# Substitutions in a minibinder against a cyclic nucleotide-binding domain protein

The target is a cyclic nucleotide-binding domain-containing protein from Planctomycetota, or possibly one domain of it. Its site is largely helical and hydrophobic, with charged residues alongside.

Target sequence: MLTRDFLRTVELFAPLSDKDADALIGIGREEIFQKGQVVFRERDPGAKLYLVLSGVVEIAKSGVSGAPAMSLARLGRGEILGEIAAFDGGPRSATAMAAVVQETRLFAWEMVDFNRYLAARPQAALIILSGLLKKLGTRLRKTSEAVQTLVRAL

Starting binder, 88 residues: MKEIIEEIFKEIYKEFGDDFDSEVDKLFSEVFGEKFKEILEKYSKNPDKKLDIAEIAIELLFSLVEGFIKKVDEEDSLLFELLFKRES

Predicted complex (target, then binder):
């Protein structure tokens, strides 16, 4: 069960007022996955945004020409996934699967409901979108640095 | 109208100034250029439309998030290709 106290440990949502936090909790659902179960597949339509409540989600991209899938990241408690395709409206860029531990618990928001929440709550929208923009900027810098490092090592 | 939209963009940019590097600044400017033209055209076609500063700010933030998501996806794909080639 997602609580307000847990939501405040998540950087993206921590600045929300009590009222806006409670409303956000009220429009989502807990989803439970066993080890090995797929949360979403590469190329699926991006329809949901997820928050990891407990457990581990592995992000992987399929290989080409018979190569095995490549693990890109592991996400744990308090981390957000699925935001790229959910906000872009495009296909999932990778497969998300419950991994490592037997049970993974996610909190899911349908993007239709999430967008409606943001449209109705300007203060929450400014907080969440600003925080997401900062996270994406940080991620872009880290990925770009990793690319540069690999290019130099070749 | 143009000045109001520019001021909203500057306020958004100021909020993130310390967290941005030169690559992030370039993307921020590109998204602003494209979205600024769209918003200006929208309001020039409907001159009686009431200006809502919060609505415009949220629209700009959505556009910025979308633009950054696209760029992150492109860079992730490039990283994957480089890692795949190295392991091949």

All structures here are computer models, and effects on binding are predicted from their interfaces rather than measured. Each variant is compared with the parent sequence, the best design so far. Substituted residues are always the binder's, and the partners they touch are the target's.

1. V65->I + E75->Q. In binder helix 3, V65 touches target F87, L132 and L133, while E75 lies against L140 and T143. The pair is predicted to be about neutral, so the parent sequence stays. I65 trades F87 for L129 and L136, and Q75 keeps the same partners, suggesting that packing is merely redistributed.

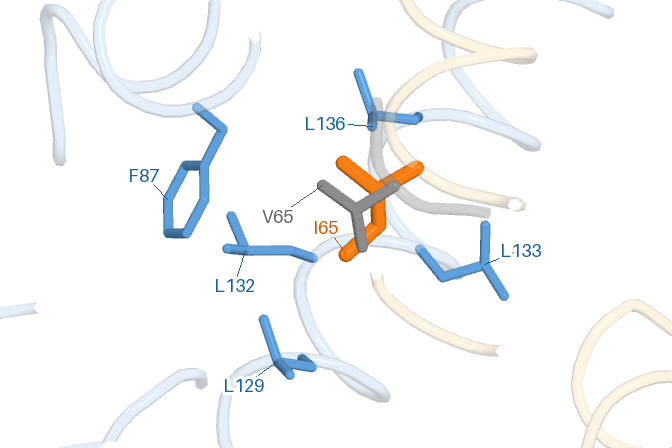
V65->I near target F87, L129, L132, L133 and L136, with the old side chain gray, the new one orange and target residues blue. Throughout, dashed lines are the polar contacts of just the one model drawn; the text goes by what most predictions agree on, which may be fewer bonds.

2. F16->T + K71->V. F16 in helix 1 rests on target S130, L133 and K134, and K71 in helix 3 on L140. The computed effect is affinity-reducing. No reliable pose emerges, but both shorter, beta-branched side chains may lose reach and suit a helix less well.

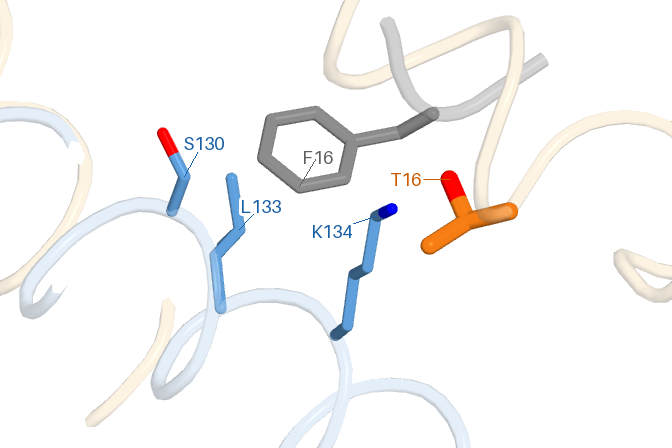
F16->T, overlaid on the parent pose, near target S130, L133 and K134.

3. F16->W + D73->E. F16 covers target S130, L133 and K134, while D73 in helix 3 only grazes I84 and S93. The pair appears detrimental to predicted binding. The binder's placement is uncertain, so crowding by the larger tryptophan is only a possibility.

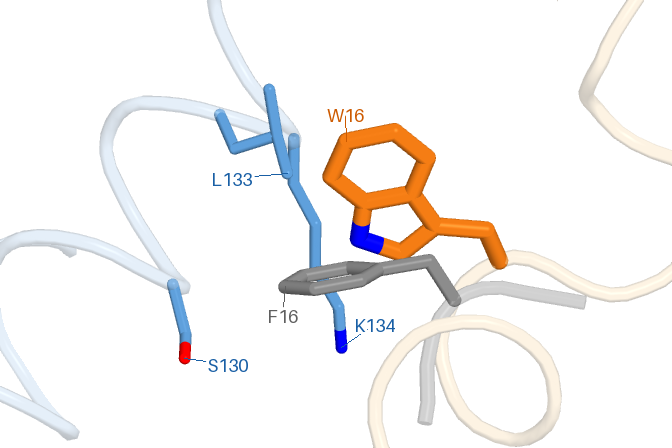
F16->W, overlaid on the parent pose, near target S130, L133 and K134.

4. D21->Y + K71->R. Loop residue D21 brushes target R141, and K71 leans on L140. Compared with the parent sequence, this variant shows a loss of predicted affinity. Its contacts are unresolved, though removing a negative charge near R141 could contribute.

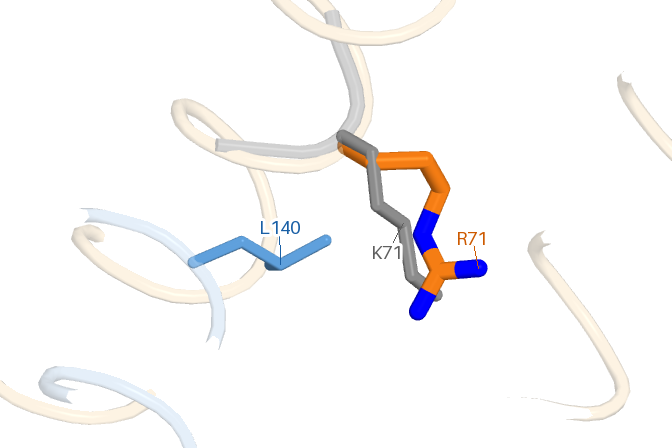
K71->R beside target L140.

5. E23->T + K71->Y. E23 in helix 2 just reaches target S144, and K71 meets L140. Introduce both and modelled binding declines. With no dependable pose, contacts cannot explain why.

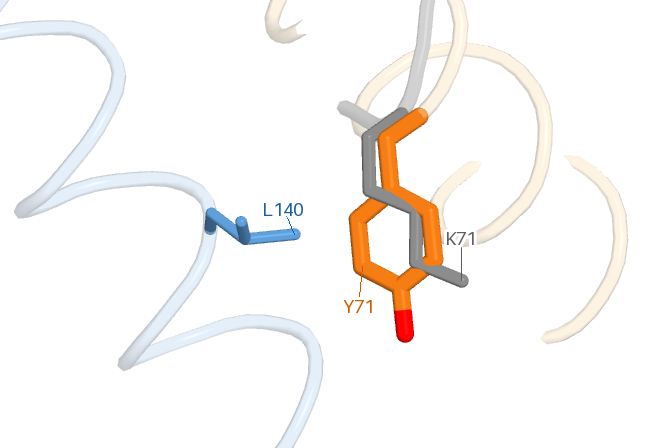
K71->Y beside target L140.

6. F16->Y + D76->Y. F16 sits against target S130, L133 and K134, while D76 in helix 3 forms a salt bridge with R139 and a hydrogen bond to T143. The pair is predicted to compromise binding. The new arrangement is unclear, but tyrosine lacks the charge needed to preserve that salt bridge.

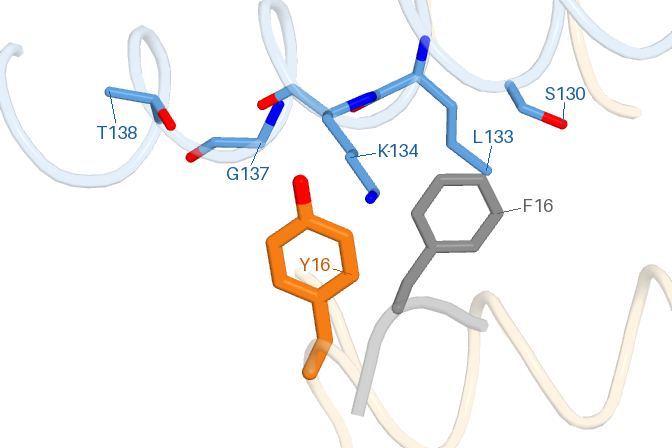
F16->Y, overlaid on the parent pose, near target S130, L133, K134, G137 and T138.

7. F62->Y + D73->K. In helix 3, F62 contacts target F87, L118 and L129, while D73 skims I84 and S93. The computed effect is affinity-enhancing, and this variant becomes the parent sequence. K73 lies against I84 and forms a salt bridge with target D88, whereas Y62 retains only L129. Replacing a negative charge with a positive one near D88 is the likelier explanation, although neither substitution is tested alone.

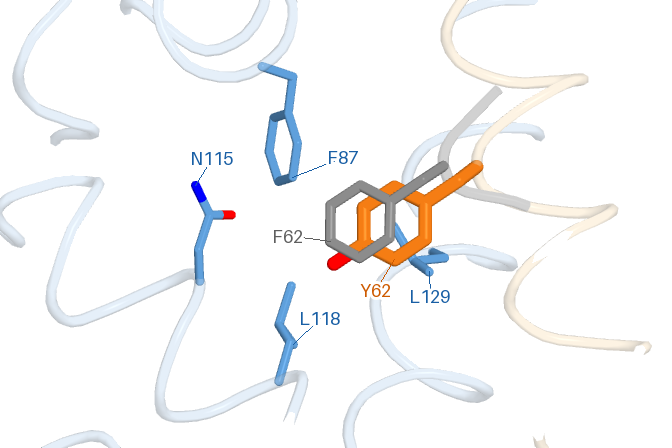
F62->Y among target F87, N115, L118 and L129.

8. E15->Y + L61->F. E15 in helix 1 makes a salt bridge with target K134, and L61 in helix 3 touches L126 and L129. The pair appears detrimental to modelled binding. Y15 meets L126 and I127, with a hydrogen bond to Q123 and a backbone hydrogen bond with K134, while F61 adds S130 and L133. The broader contact may not repay the lost charge pair.

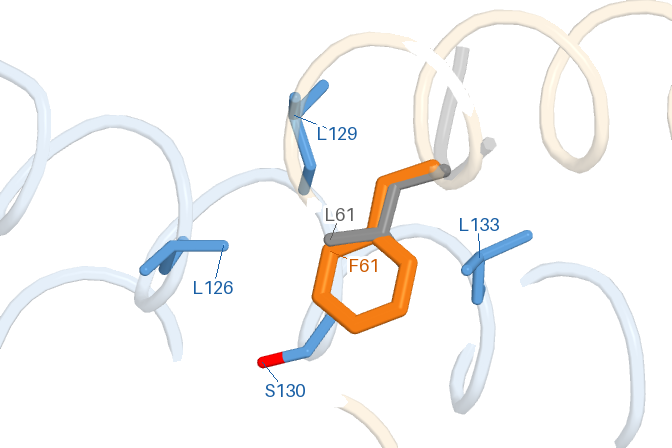
L61->F against target L126, L129, S130 and L133.

9. L78->Q + L83->F. Late in helix 3, L78 touches target V147, and L83 touches M70 and L150. Relative to the parent sequence, predicted affinity falls. Q78 stays on V147, but F83 leaves M70 and only grazes L150. Leucines probably fit this nonpolar patch better than a polar amide and a rigid ring.

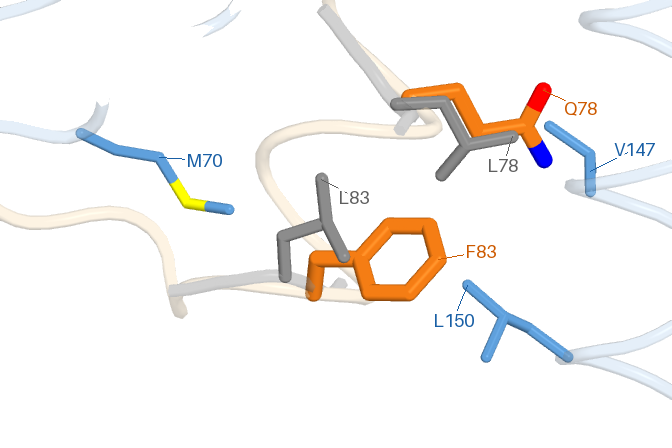
L78->Q + L83->F near target M70, V147 and L150.

10. I58->V + L64->R. In helix 3, I58 nestles against target P122, A125 and L126, and L64 against L133. Together the substitutions bring a steep decline in predicted binding. No trustworthy pose results, but trimming one hydrophobic side chain and charging another plausibly disrupts packing.

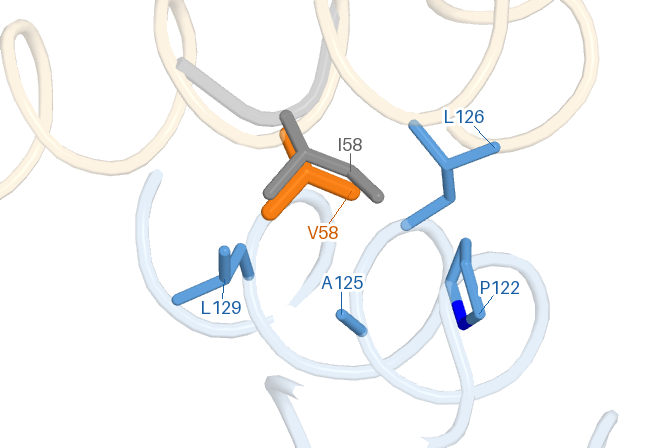
I58->V near target P122, A125, L126 and L129.

11. K73->N + E75->N. K73 touches target I84 and pairs with D88, while E75 touches L140 and T143 and, in this parent, hydrogen-bonds to S144. The pair is predicted to compromise binding severely. The new contacts are unknown, but short, neutral asparagine cannot replace the salt bridge to D88, a likely cost.

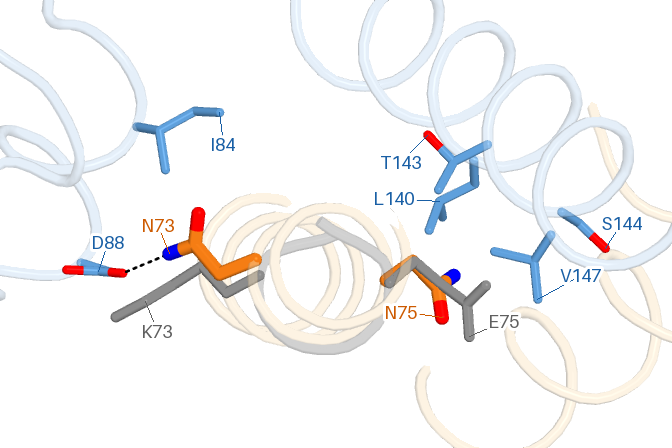
K73->N + E75->N near target I84, D88, L140, T143 and S144.

12. Y62->L + E75->K. Y62 rests on target L129, and E75 engages L140, T143 and S144. The computed effect is strongly affinity-reducing. Without a settled pose, either the lost ring or the reversed charge could be responsible.

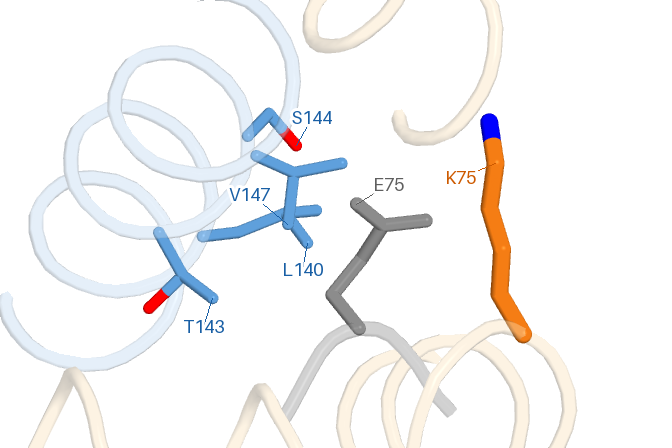
E75->K, overlaid on the parent pose, near target L140, T143, S144 and V147.

13. F16->N + F68->Y. F16 now touches target L133 and K134, and F68 in helix 3 covers L133, L136 and G137. The pair appears detrimental to predicted binding. N16 makes no lasting contact, while Y68 keeps the same partners. Lost packing at position 16 is a likely cause, though the added hydroxyl may also suit its nonpolar surroundings poorly.

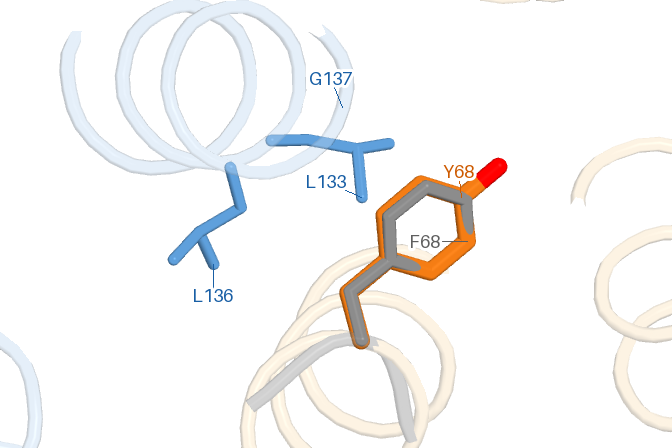
F68->Y against target L133, L136 and G137.

14. F20->L + I69->A. Loop residue F20 has no consistent target partner, while I69 in helix 3 presses on I84, D88 and L136. Compared with the parent sequence, this variant shows a large gain in predicted affinity, and it becomes the new parent. L20 still lacks a partner, and A69 keeps I84 and D88. Elsewhere, binder M1 and I4 now reach target Q123, and binder I5 reaches L126. Small, helix-favoring alanine may let the binder settle better, but the loop change could also reposition helix 1.

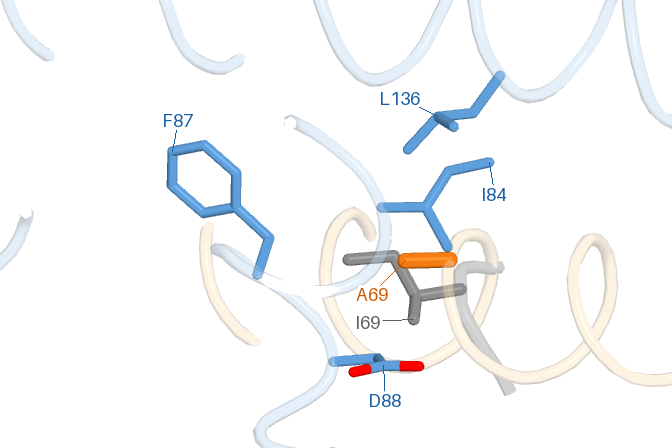
I69->A near target I84, F87, D88 and L136.

15. D25->N + F28->E. In helix 2, D25 forms a salt bridge with target R141, while F28 has no regular contact. Introduce both and modelled binding drops sharply. Neither new residue holds the target, and binder M1, I4 and I5 lose their contacts. Besides the broken salt bridge, a charge at position 28 may disturb the binder's own packing.

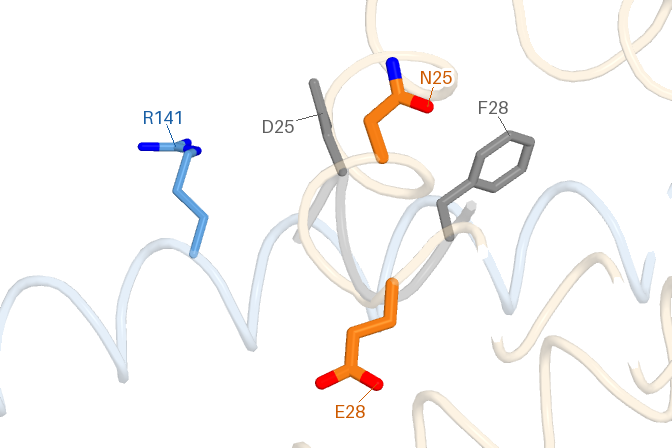
D25->N + F28->E with target R141.

16. E15->K + E75->V. In this parent, E15 holds target R141 through a salt bridge and a backbone hydrogen bond, and E75 touches L140 and T143. The pair is predicted to weaken binding. K15 only brushes S130 and K134, V75 keeps the same partners, and the binder's N-terminal contacts disappear. Lysine is probably unwelcome near positively charged K134 and R141.

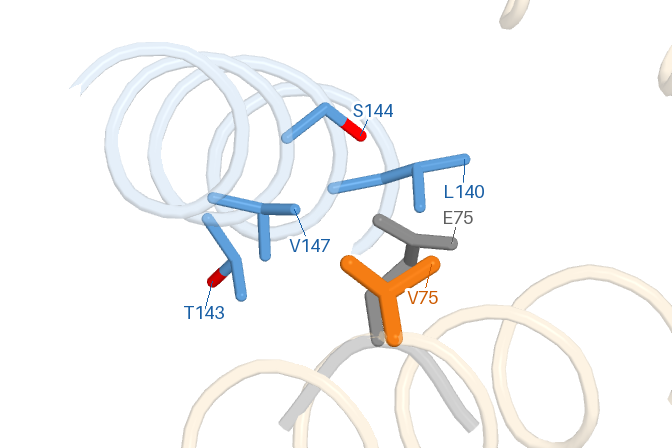
E75->V near target L140, T143, S144 and V147.

17. K70->P + F80->M. In helix 3, K70 lies against target D88, and F80 spreads over K61, S62, G63 and M70. The computed effect is strongly affinity-reducing. The binder cannot be placed reliably. Proline probably distorts the main binding helix, and losing the aromatic ring may add to the damage.

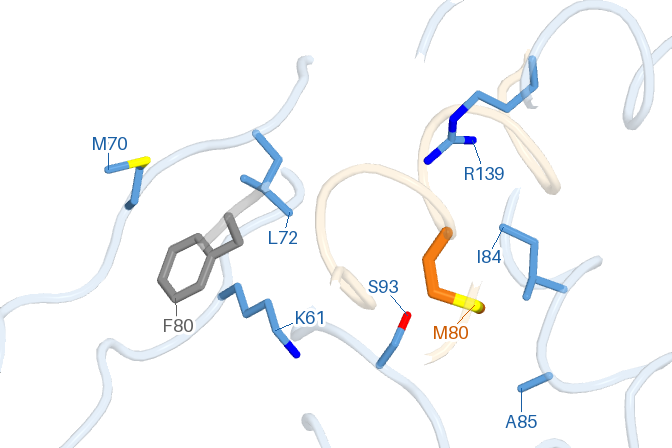
F80->M, overlaid on the parent pose, near target K61, M70, L72 and I84.

18. D18->E + F84->L. Loop residue D18 has no stable partner, and F84, late in helix 3, touches target A67. The pair appears detrimental to predicted binding. E18 remains unengaged, L84 merely skims G63 and M70, and the binder's N-terminal contacts are lost. Leucine may be too short to reach A67.

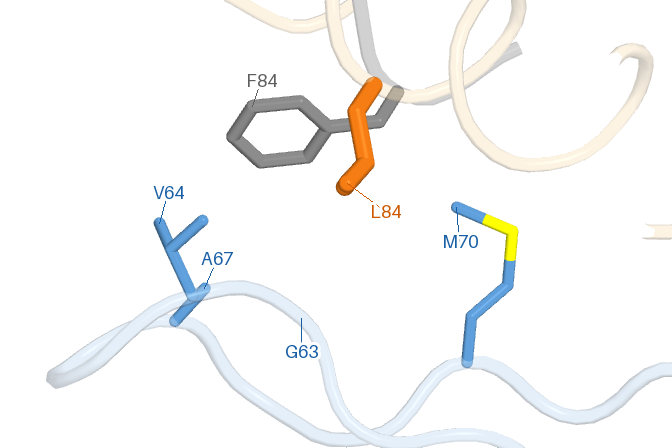
F84->L near target G63, V64, A67 and M70.

The best design is variant 14, which carries F20->L + F62->Y + I69->A + D73->K and is predicted to bind far better than the start. In its confidently modelled interface, binder Y62 also touches target F87 and hydrogen-bonds to N115, while binder K73 adds a hydrogen bond to the backbone of target P91.

Final sequence: MKEIIEEIFKEIYKEFGDDLDSEVDKLFSEVFGEKFKEILEKYSKNPDKKLDIAEIAIELLYSLVEGFAKKVKEEDSLLFELLFKRES

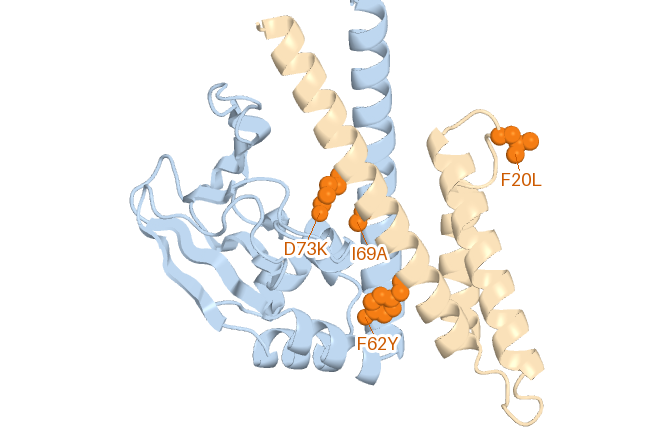
The final complex, with the target pale blue, the binder pale orange and side chains that differ from the start as orange spheres.

The predictions favor an unbroken helix 3 with a hydrophobic face. Binder I58, L61, L64, V65, F68 and V72 follow the target from P122 to L140, leucines at 78, 79, 82 and 83 cover the patch around V147 and L150, and aromatic rings suit binder positions 62, 80 and 84, as well as 16 in helix 1. Alanine at 69 is favored together with leucine at 20. Around this core, charges should complement the target: lysine at 73 for D88, aspartate at 76 for R139, and acidic residues at 15 and 25 for R141. Because substitutions come in pairs, each individual preference is an inference. Overall, the predictions argue against removing those charge pairs, placing polar residues on the hydrophobic face, putting proline in helix 3, or adding bulk merely to touch more of the target.